# Nanobody variants against an Entamoeba prefoldin subunit

The target is the putative prefoldin subunit 2 from Entamoeba.

Target sequence: MNPEQAALQQFQQLKQDQNVLARQLADMDSTLKEHKLVLDTLSKVEPSRKCFRLINGVMVERTASEIIPAINKSIEQIQKLMKEVNDNIAAKTSEINKFMEHYKIQQRDQPIIAQA

Starting nanobody: QVQLVESGGGLVQAGGSLRLSCAASGFTFSKTAIAWFRRAPGKEREFVAAIKWSSGDTYYTDSVKGRFTISRDHAKNTVSLQMNSLRPEDTAVYYCARIELRPGILILDEDAYWGQGTRVTVSA

This is the structural model for those sequences.
Amino acid sequence: MNPEQAALQQFQQLKQDQNVLARQLADMDSTLKEHKLVLDTLSKVEPSRKCFRLINGVMVERTASEIIPAINKSIEQIQKLMKEVNDNIAAKTSEINKFMEHYKIQQRDQPIIAQA
Amino acid sequence: QVQLVESGGGLVQAGGSLRLSCAASGFTFSKTAIAWFRRAPGKEREFVAAIKWSSGDTYYTDSVKGRFTISRDHAKNTVSLQMNSLRPEDTAVYYCARIELRPGILILDEDAYWGQGTRVTVSA
Repeated sequence: MNPEQAALQQFQQLKQDQNVLARQLADMDSTLKEHKLVLDTLSKVEPSRKCFRLINGVMVERTASEIIPAINKSIEQIQKLMKEVNDNIAAKTSEINKFMEHYKIQQRDQPIIAQA
Repeated sequence: QVQLVESGGGLVQAGGSLRLSCAASGFTFSKTAIAWFRRAPGKEREFVAAIKWSSGDTYYTDSVKGRFTISRDHAKNTVSLQMNSLRPEDTAVYYCARIELRPGILILDEDAYWGQGTRVTVSA
């Protein structure tokens, strides 16, 4: 493999790593939005409403009032993890930018606007 | 008001099969899911399987995955539970109920109640 092919492969790996992180963040954001919808639903039913919650592969019967604190804790944990992923994205972006400068690679940074 | 009636229980040898049916009246399609639960003597009721009425999306407790299949029939207004490879630990009274499904949580409908159920006995 010649040096130009090796550099291209390494750049492609860095971009793939960045894409994996972006997908992770999008998945976490979707989960967060779902949790917020569940919390909103539970806030509108009586506290004694019977529900089943998935715990370690088992659906366990709980009341709405018992579940709300657990959902809030899950939201907090997801937000913490999303911050970590965002930090990792920033680090990977910096790594990619340094690689592009070293090998004189230009990445298109303007959106492509479709002509009507 | 929705009325759900379970049927199809019986006595079967381990390894055998049964098909349970849940018949609905007064049922409306678009925002409802139906779930099967079971209760063994002296134990709390546990979730078995659920299906969203409109989309057909299905959910199973781990202990029945690959052995049980939940399905719905819009024309007959029924939900069925096909139980294959039955084991003695599947012995219980089985109930169906109307529910609302969300990720990680199942909410019983406010007018849901437990009927008599249908008894399944699996002998060794």

All structures and binding effects here are computed rather than measured, and may not hold in an experiment.

## The binder's CDR3 loop

The first mutant, R102G+E110D (numbered sequentially along each chain), changes two residues in CDR3, the binder's third hypervariable loop. Neither has known contacts, because the starting design, which serves as the baseline, cannot be placed reliably on the target. With both swaps in place, the binder appears to match the baseline in predicted binding. Gly102 only grazes target His35 and Asp110 only grazes target Arg49, probably too little contact to matter. Neither swap is kept.

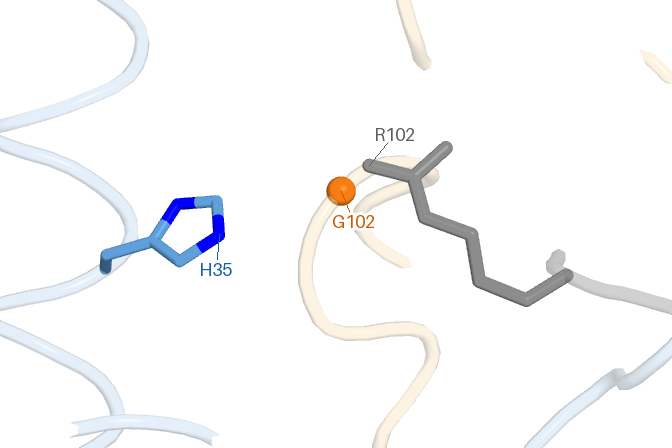
R102G near target His35, with the old binder laid onto the new pose; the old side chain is gray, the new one orange and target residues blue. Dashes in these pictures mark polar contacts in a single prediction; some don't hold up in repeat predictions, and the text doesn't count them.

I105G+L108Q removes one hydrophobic CDR3 side chain and makes another polar, again at positions without assigned partners. If the binder takes on this pair, its engagement with the target is predicted to be impaired. The mutant has no dependable placement either, so contacts cannot explain the decline, though the loss of nonpolar surface may contribute.

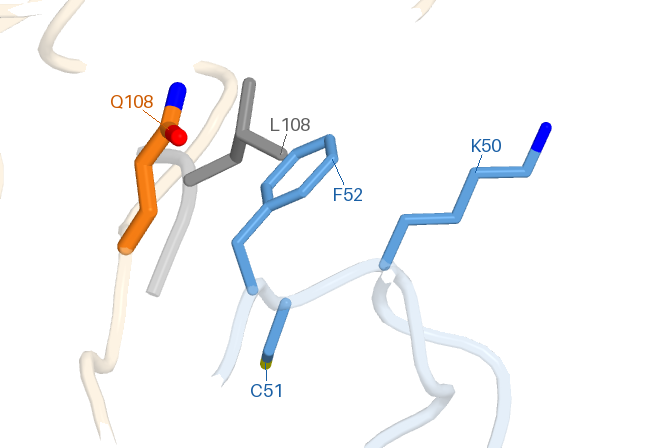
L108Q with target Lys50, Cys51 and Phe52.

I107Y puts a larger, aromatic side chain in place of binder Ile107, whose contacts are also unknown. The variant is predicted to bind the target worse than the baseline. Its position on the target stays uncertain, leaving the cause open.

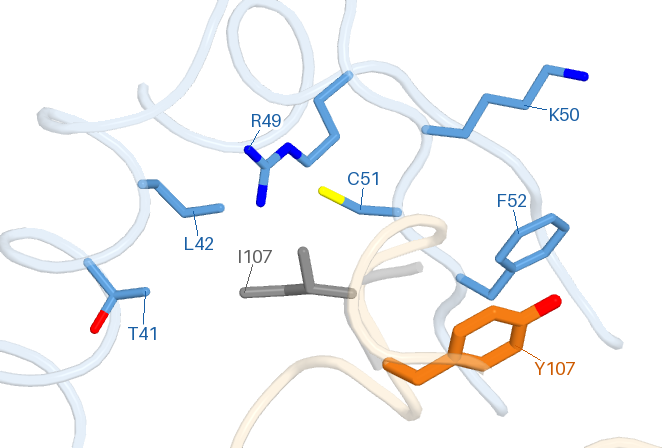
I107Y with target Thr41, Leu42 and Arg49 through Phe52.

L108E introduces a negative charge at binder Leu108, which has no defined partner in the baseline. With this swap in place, the binder is expected to underperform the baseline. No clear binding mode emerges, but the result suggests that position 108 prefers a hydrophobic side chain to an acidic one.

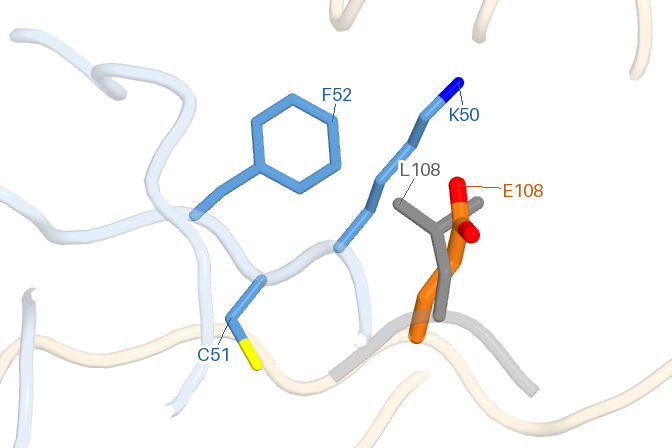
L108E with target Lys50, Cys51 and Phe52.

L101M exchanges the branched binder Leu101, likewise without assigned contacts, for a longer, more flexible methionine. If the binder takes on this swap, its predicted engagement with the target is greatly enhanced. The complex now adopts a well-defined arrangement, yet Met101 makes no consistent contact with the target, so direct contacts do not explain the gain. An effect on the shape of the loop is one possibility. L101M is carried forward as the new baseline.

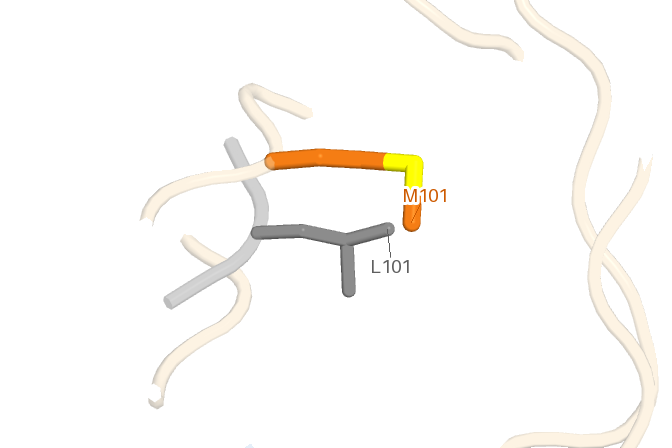
L101M, with no target residue close enough to be drawn.

## CDR3 against the target's helices and Arg49

G104A+D109E enlarges two binder residues at the margin of the interface: Gly104 brushes Glu34 and Val38 on a target helix, and Asp109 brushes Arg49 in a target loop. The variant is predicted to bind far worse than the baseline. It no longer settles reliably on the target. The loop may need glycine's backbone freedom, although the two swaps cannot be separated here.

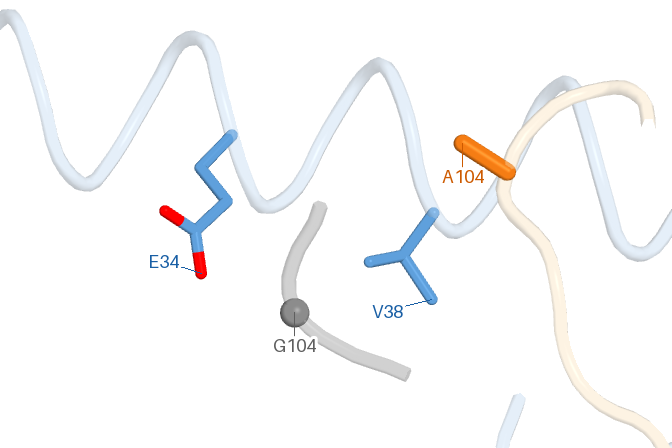
G104A near target Glu34 and Val38, with the variant laid onto the earlier design's pose.

I105L+I107R replaces binder Ile105, which rests against target Val38, Leu42, Cys51 and Ile67, and binder Ile107, which lies against target Arg49 and Cys51. With these swaps in place, the modelled binder falls far short of the baseline. It shifts on the target: Leu105 contacts target Leu54 and shares a backbone hydrogen bond with it, while Arg107 makes a backbone hydrogen bond with target Phe52. Losing the packing of both isoleucines is a likely cost, and a positive charge near target Arg49 may add to it.

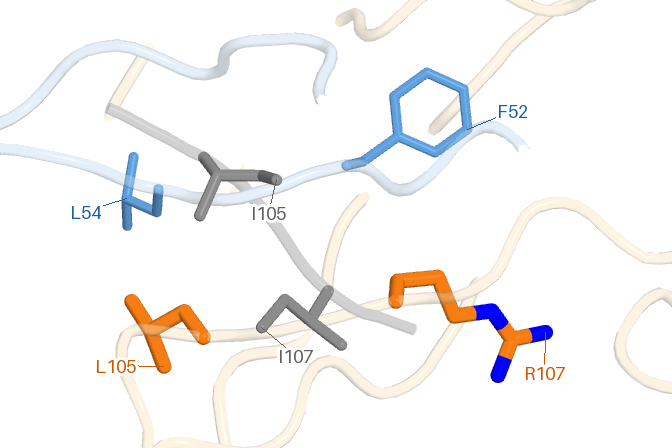
I105L+I107R with target Phe52 and Leu54, the old binder laid onto the new pose.

R102Q+P103R moves a positive charge one step along CDR3. In the baseline, Arg102 leans on target Thr41, and Pro103 lightly touches target Glu34 and Val38. If the binder takes on both swaps, its engagement is expected to be severely impaired. The mutant cannot be placed with confidence. Loss of the arginine contact, loss of proline's rigidity or the new bulk at 103 could each be responsible.

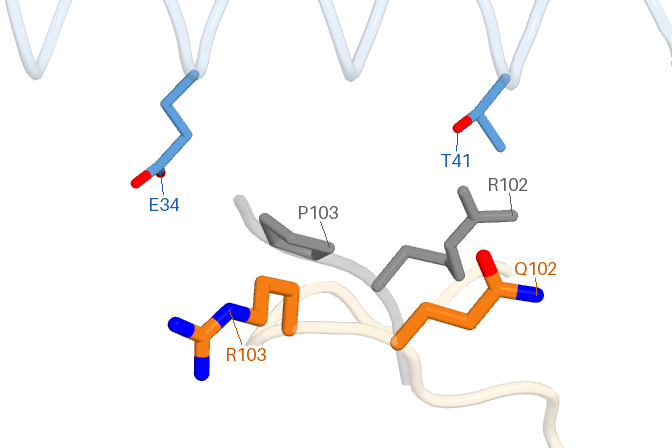
R102Q+P103R near target Glu34 and Thr41, with the variant laid onto the earlier design's pose.

I105V trims one carbon from the binder side chain nestled among target Val38, Leu42, Cys51 and Ile67. The variant is computed to bind worse than the baseline. Val105 still reaches target Val38 and Ile67 but not Leu42 or Cys51, which suggests that it underfills this hydrophobic pocket. New contacts nearby, including binder Ile107 against target Leu42, apparently do not compensate.

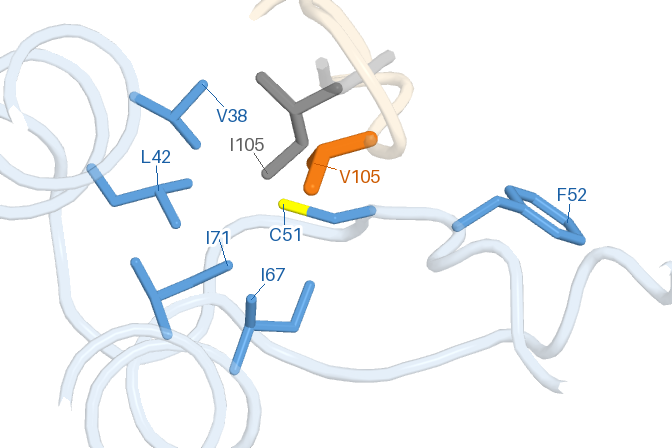
I105V among target Val38, Leu42, Cys51, Phe52, Ile67 and Ile71.

R102K keeps the positive charge of binder Arg102, the residue lying against target Thr41. With lysine in place, the binder is predicted to underperform the baseline by a wide margin. No reliable binding mode remains to show why. Charge alone seems insufficient, and arginine's longer reach or flat guanidinium group may help sustain this baseline's arrangement.

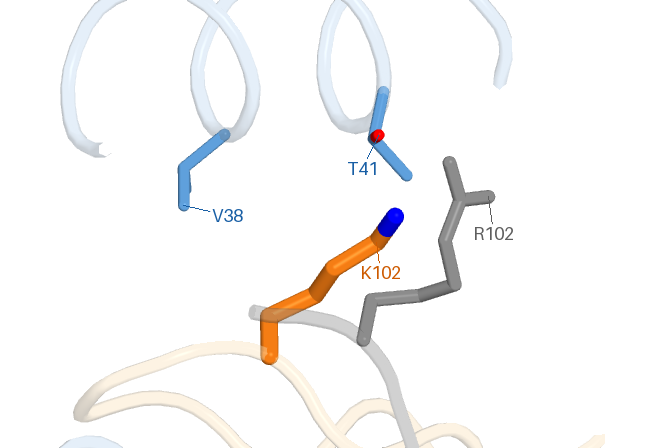
R102K with target Val38 and Thr41.

G104Y adds a large aromatic side chain where binder Gly104 only skims target Glu34 and Val38. If the binder takes on this swap, its modelled engagement is sharply impaired. Tyr104 hydrogen-bonds to target Glu34, rests on His35 and makes a backbone hydrogen bond with Leu54. However, the binder shifts, and its framework residues Glu44 and Arg45 lose their salt bridges to target Arg62 and Glu61, respectively. The ring probably costs more in overall fit than its own contacts return.

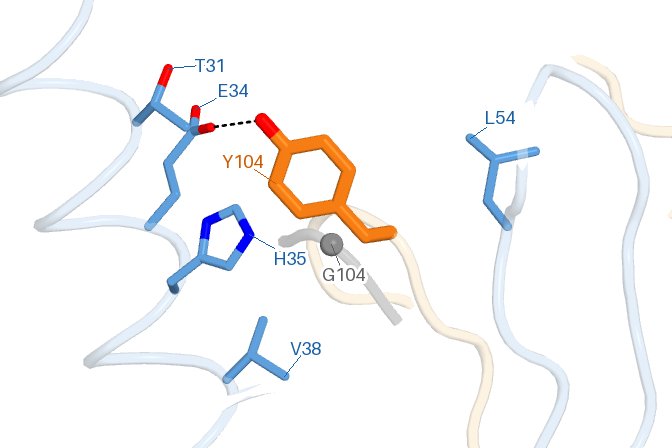
G104Y with target Thr31, Glu34, His35, Val38 and Leu54.

R102Y+E110D alters binder Arg102, which contacts target Thr41, and binder Glu110, which lies against target Arg49 and forms a salt bridge with it. The variant is predicted to bind worse than the baseline. In a shifted complex, Tyr102 covers target Leu37 and Val38 and hydrogen-bonds to Thr41, while the shorter Asp110 scarcely reaches target Arg49. The lost salt bridge may outweigh the tyrosine's packing, but neither swap is tested alone.

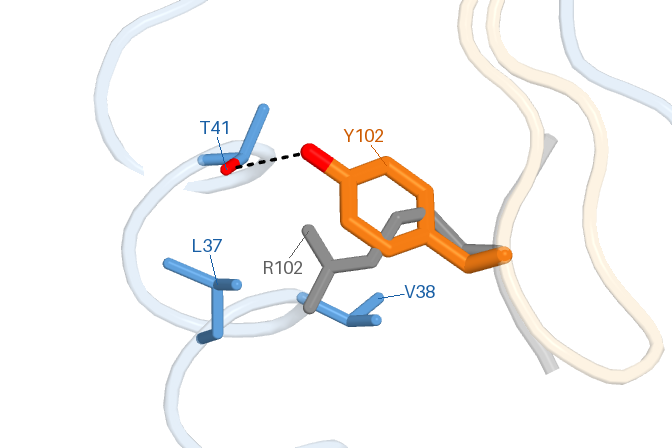
R102Y with target Leu37, Val38 and Thr41, the old binder laid onto the new pose.

## The hydrophobic pocket and the adjoining strand

I105V+I107Y shrinks binder Ile105, in the pocket formed by target Val38, Leu42, Cys51 and Ile67, and enlarges binder Ile107, next to target Arg49 and Cys51. With this pair in place, the binder is expected to fall far below the baseline. Its placement becomes uncertain. Each swap is also unfavorable alone, I107Y in the starting design, so both may contribute.

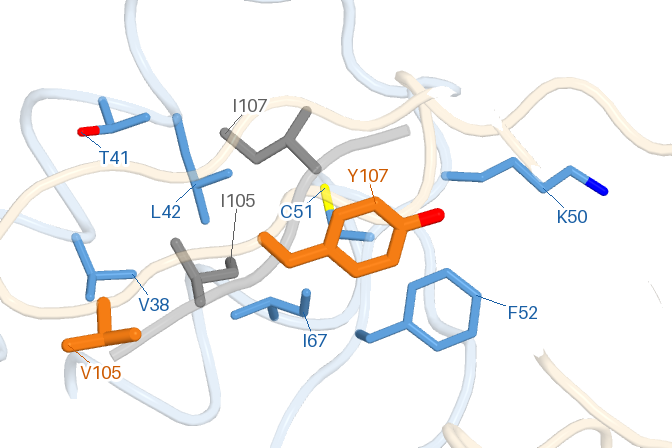
I105V+I107Y laid onto the earlier design's pose, with target residues including Val38, Leu42, Cys51 and Ile67.

I105Y offers the same target pocket an aromatic ring and a hydroxyl group in place of binder Ile105. If the binder takes on this swap, its engagement is predicted to be greatly weakened. No trustworthy contacts can be assigned, but tyrosine is plausibly too bulky, or too polar at its tip, for a site that accommodates isoleucine.

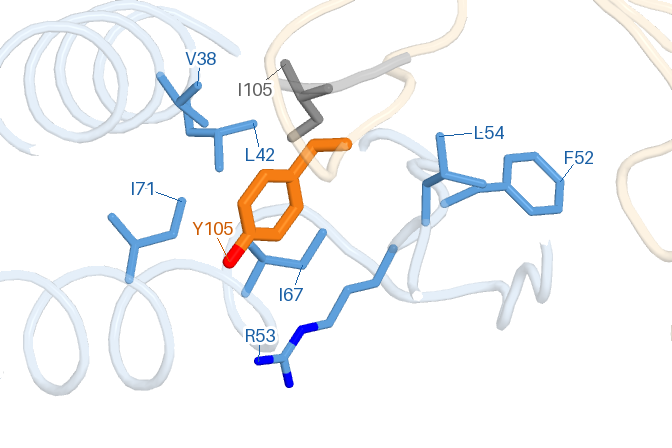
I105Y among target Val38, Leu42, Phe52, Arg53, Leu54, Ile67 and Ile71.

P103A+L106I replaces binder Pro103, in light contact with target Glu34 and Val38, and binder Leu106, which lies on target Phe52 and Met59 and shares a backbone hydrogen bond with Phe52. The variant is predicted to bind better than the baseline. Ala103 now sits against target His35, and Ile106 retains the leucine's contacts. The binder also shifts: its Glu44 trades a salt bridge with target Arg62 for one with Lys50, while nearing the like-charged Glu61, and its Arg45 leaves target Glu61 for Lys50. Removing proline may let the loop relax, and a β-branched isoleucine may favor strand pairing, but neither swap can be credited alone. Both join L101M in the new baseline.

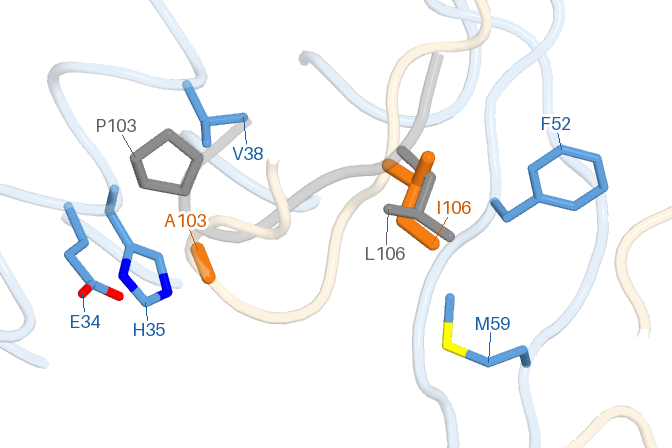
P103A+L106I with target Glu34, His35, Val38, Phe52 and Met59.

R102N substitutes a short, neutral amide for binder Arg102, which now lies across target Leu37 and Val38. With this swap in place, the binder appears about equal to the baseline in computed binding. Asn102 keeps only the contact with target Val38. Given the earlier lysine result, this suggests that the need for arginine depends on how the loop is seated. The baseline retains Arg102.

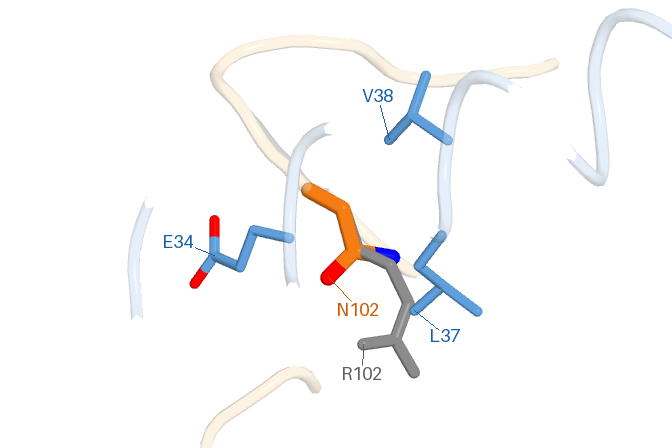
R102N with target Glu34, Leu37 and Val38.

I105L moves the branch point of binder Ile105, whose partners in this baseline are target Val38, Arg53, Ile67 and Ile71. If the binder takes on this swap, its predicted engagement is heavily impaired. Leu105 meets target Leu42, Arg53 and Ile67 instead. Further along the loop, binder Ile107 loses target Arg49, and binder Leu108 loses its packing and backbone hydrogen bond with target Lys50. A change of shape at constant size thus seems to loosen the neighboring strand pairing.

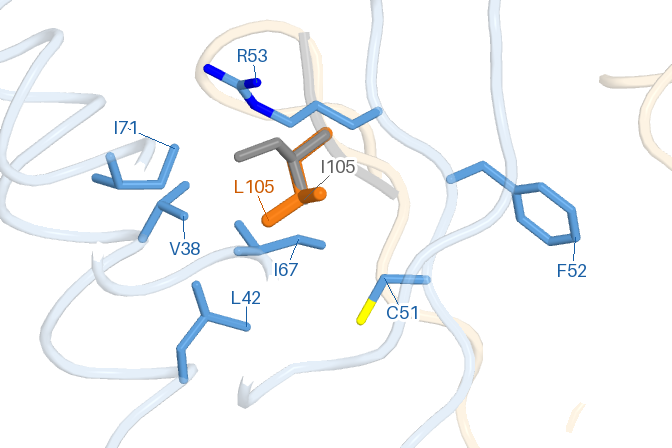
I105L among target Val38, Leu42, Cys51, Phe52, Arg53, Ile67 and Ile71.

G104M+L108W adds bulk at both ends of the paired segment. Binder Gly104 makes a backbone hydrogen bond with target Leu54, while binder Leu108 makes them with target Arg49 and Lys50 and rests on Lys50 and Phe52. The variant is predicted to bind far worse than the baseline. These local contacts all survive, and Met104 adds packing against target Leu54, but binder Arg45 loses its hydrogen bond to target Lys50 and binder Phe47 parts from target Phe52. Either larger side chain might hold the framework away from the target. The pair is not kept.

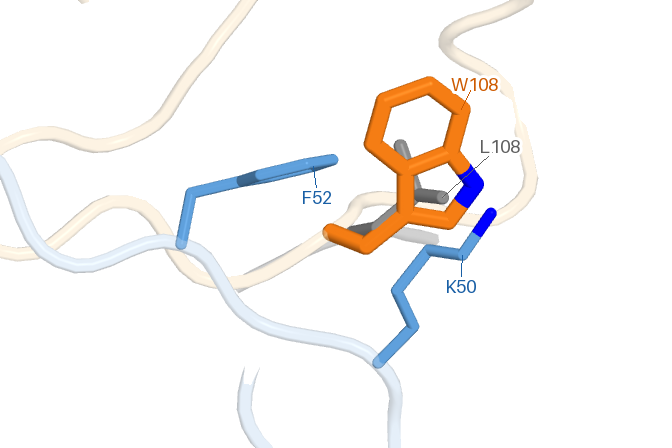
L108W with target Lys50 and Phe52.

## The interface as a whole

The best design overall is L101M+P103A+L106I. It is predicted to bind far better than the starting nanobody, and its interface is modelled with confidence.

Final sequence: QVQLVESGGGLVQAGGSLRLSCAASGFTFSKTAIAWFRRAPGKEREFVAAIKWSSGDTYYTDSVKGRFTISRDHAKNTVSLQMNSLRPEDTAVYYCARIEMRAGIIILDEDAYWGQGTRVTVSA

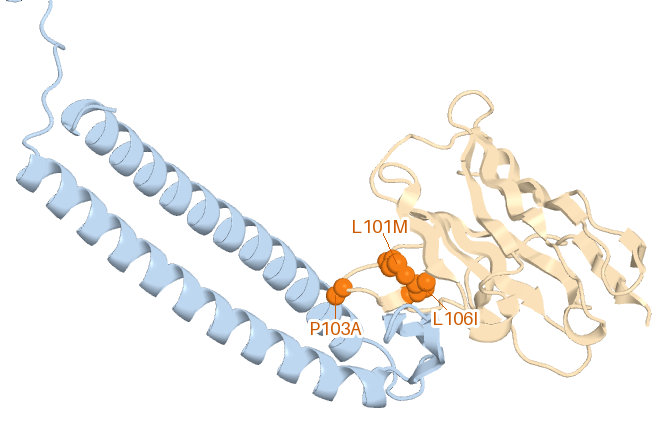
The whole final complex, with the target pale blue, the binder pale orange and the side chains that differ from the start as orange spheres.

The predictions favor a binder whose CDR3 runs along the target strand from Lys50 to Leu54, with backbone hydrogen bonds from binder positions 104, 106 and 108. Hydrophobic side chains alternate to either side. Binder Ile105 and Ile107 face the target's helices, around Val38, Leu42, Ile67 and Ile71, while binder Ile106 and Leu108 cover target Phe52. Binder Phe37, Phe47, Tyr59 and Met101 extend the packing across the target's Phe52, Leu54 and Met59 patch.

The clearest preference is for isoleucine at binder position 105, where valine, leucine and tyrosine each lower predicted binding. The models also favor methionine at 101, glycine at 104, isoleucine at 107 and leucine at 108, with Ala103 and Ile106 supported as a pair. Position 102 accepts arginine or asparagine in the final loop, although lysine fares poorly in an earlier one.

The predictions argue against added bulk at 104 and against charged or aromatic replacements at 107 and 108, though some of that evidence comes from paired swaps. Extra local contacts do not by themselves improve modelled binding. The favored binder keeps its strand pairing, pocket fit and framework packing together.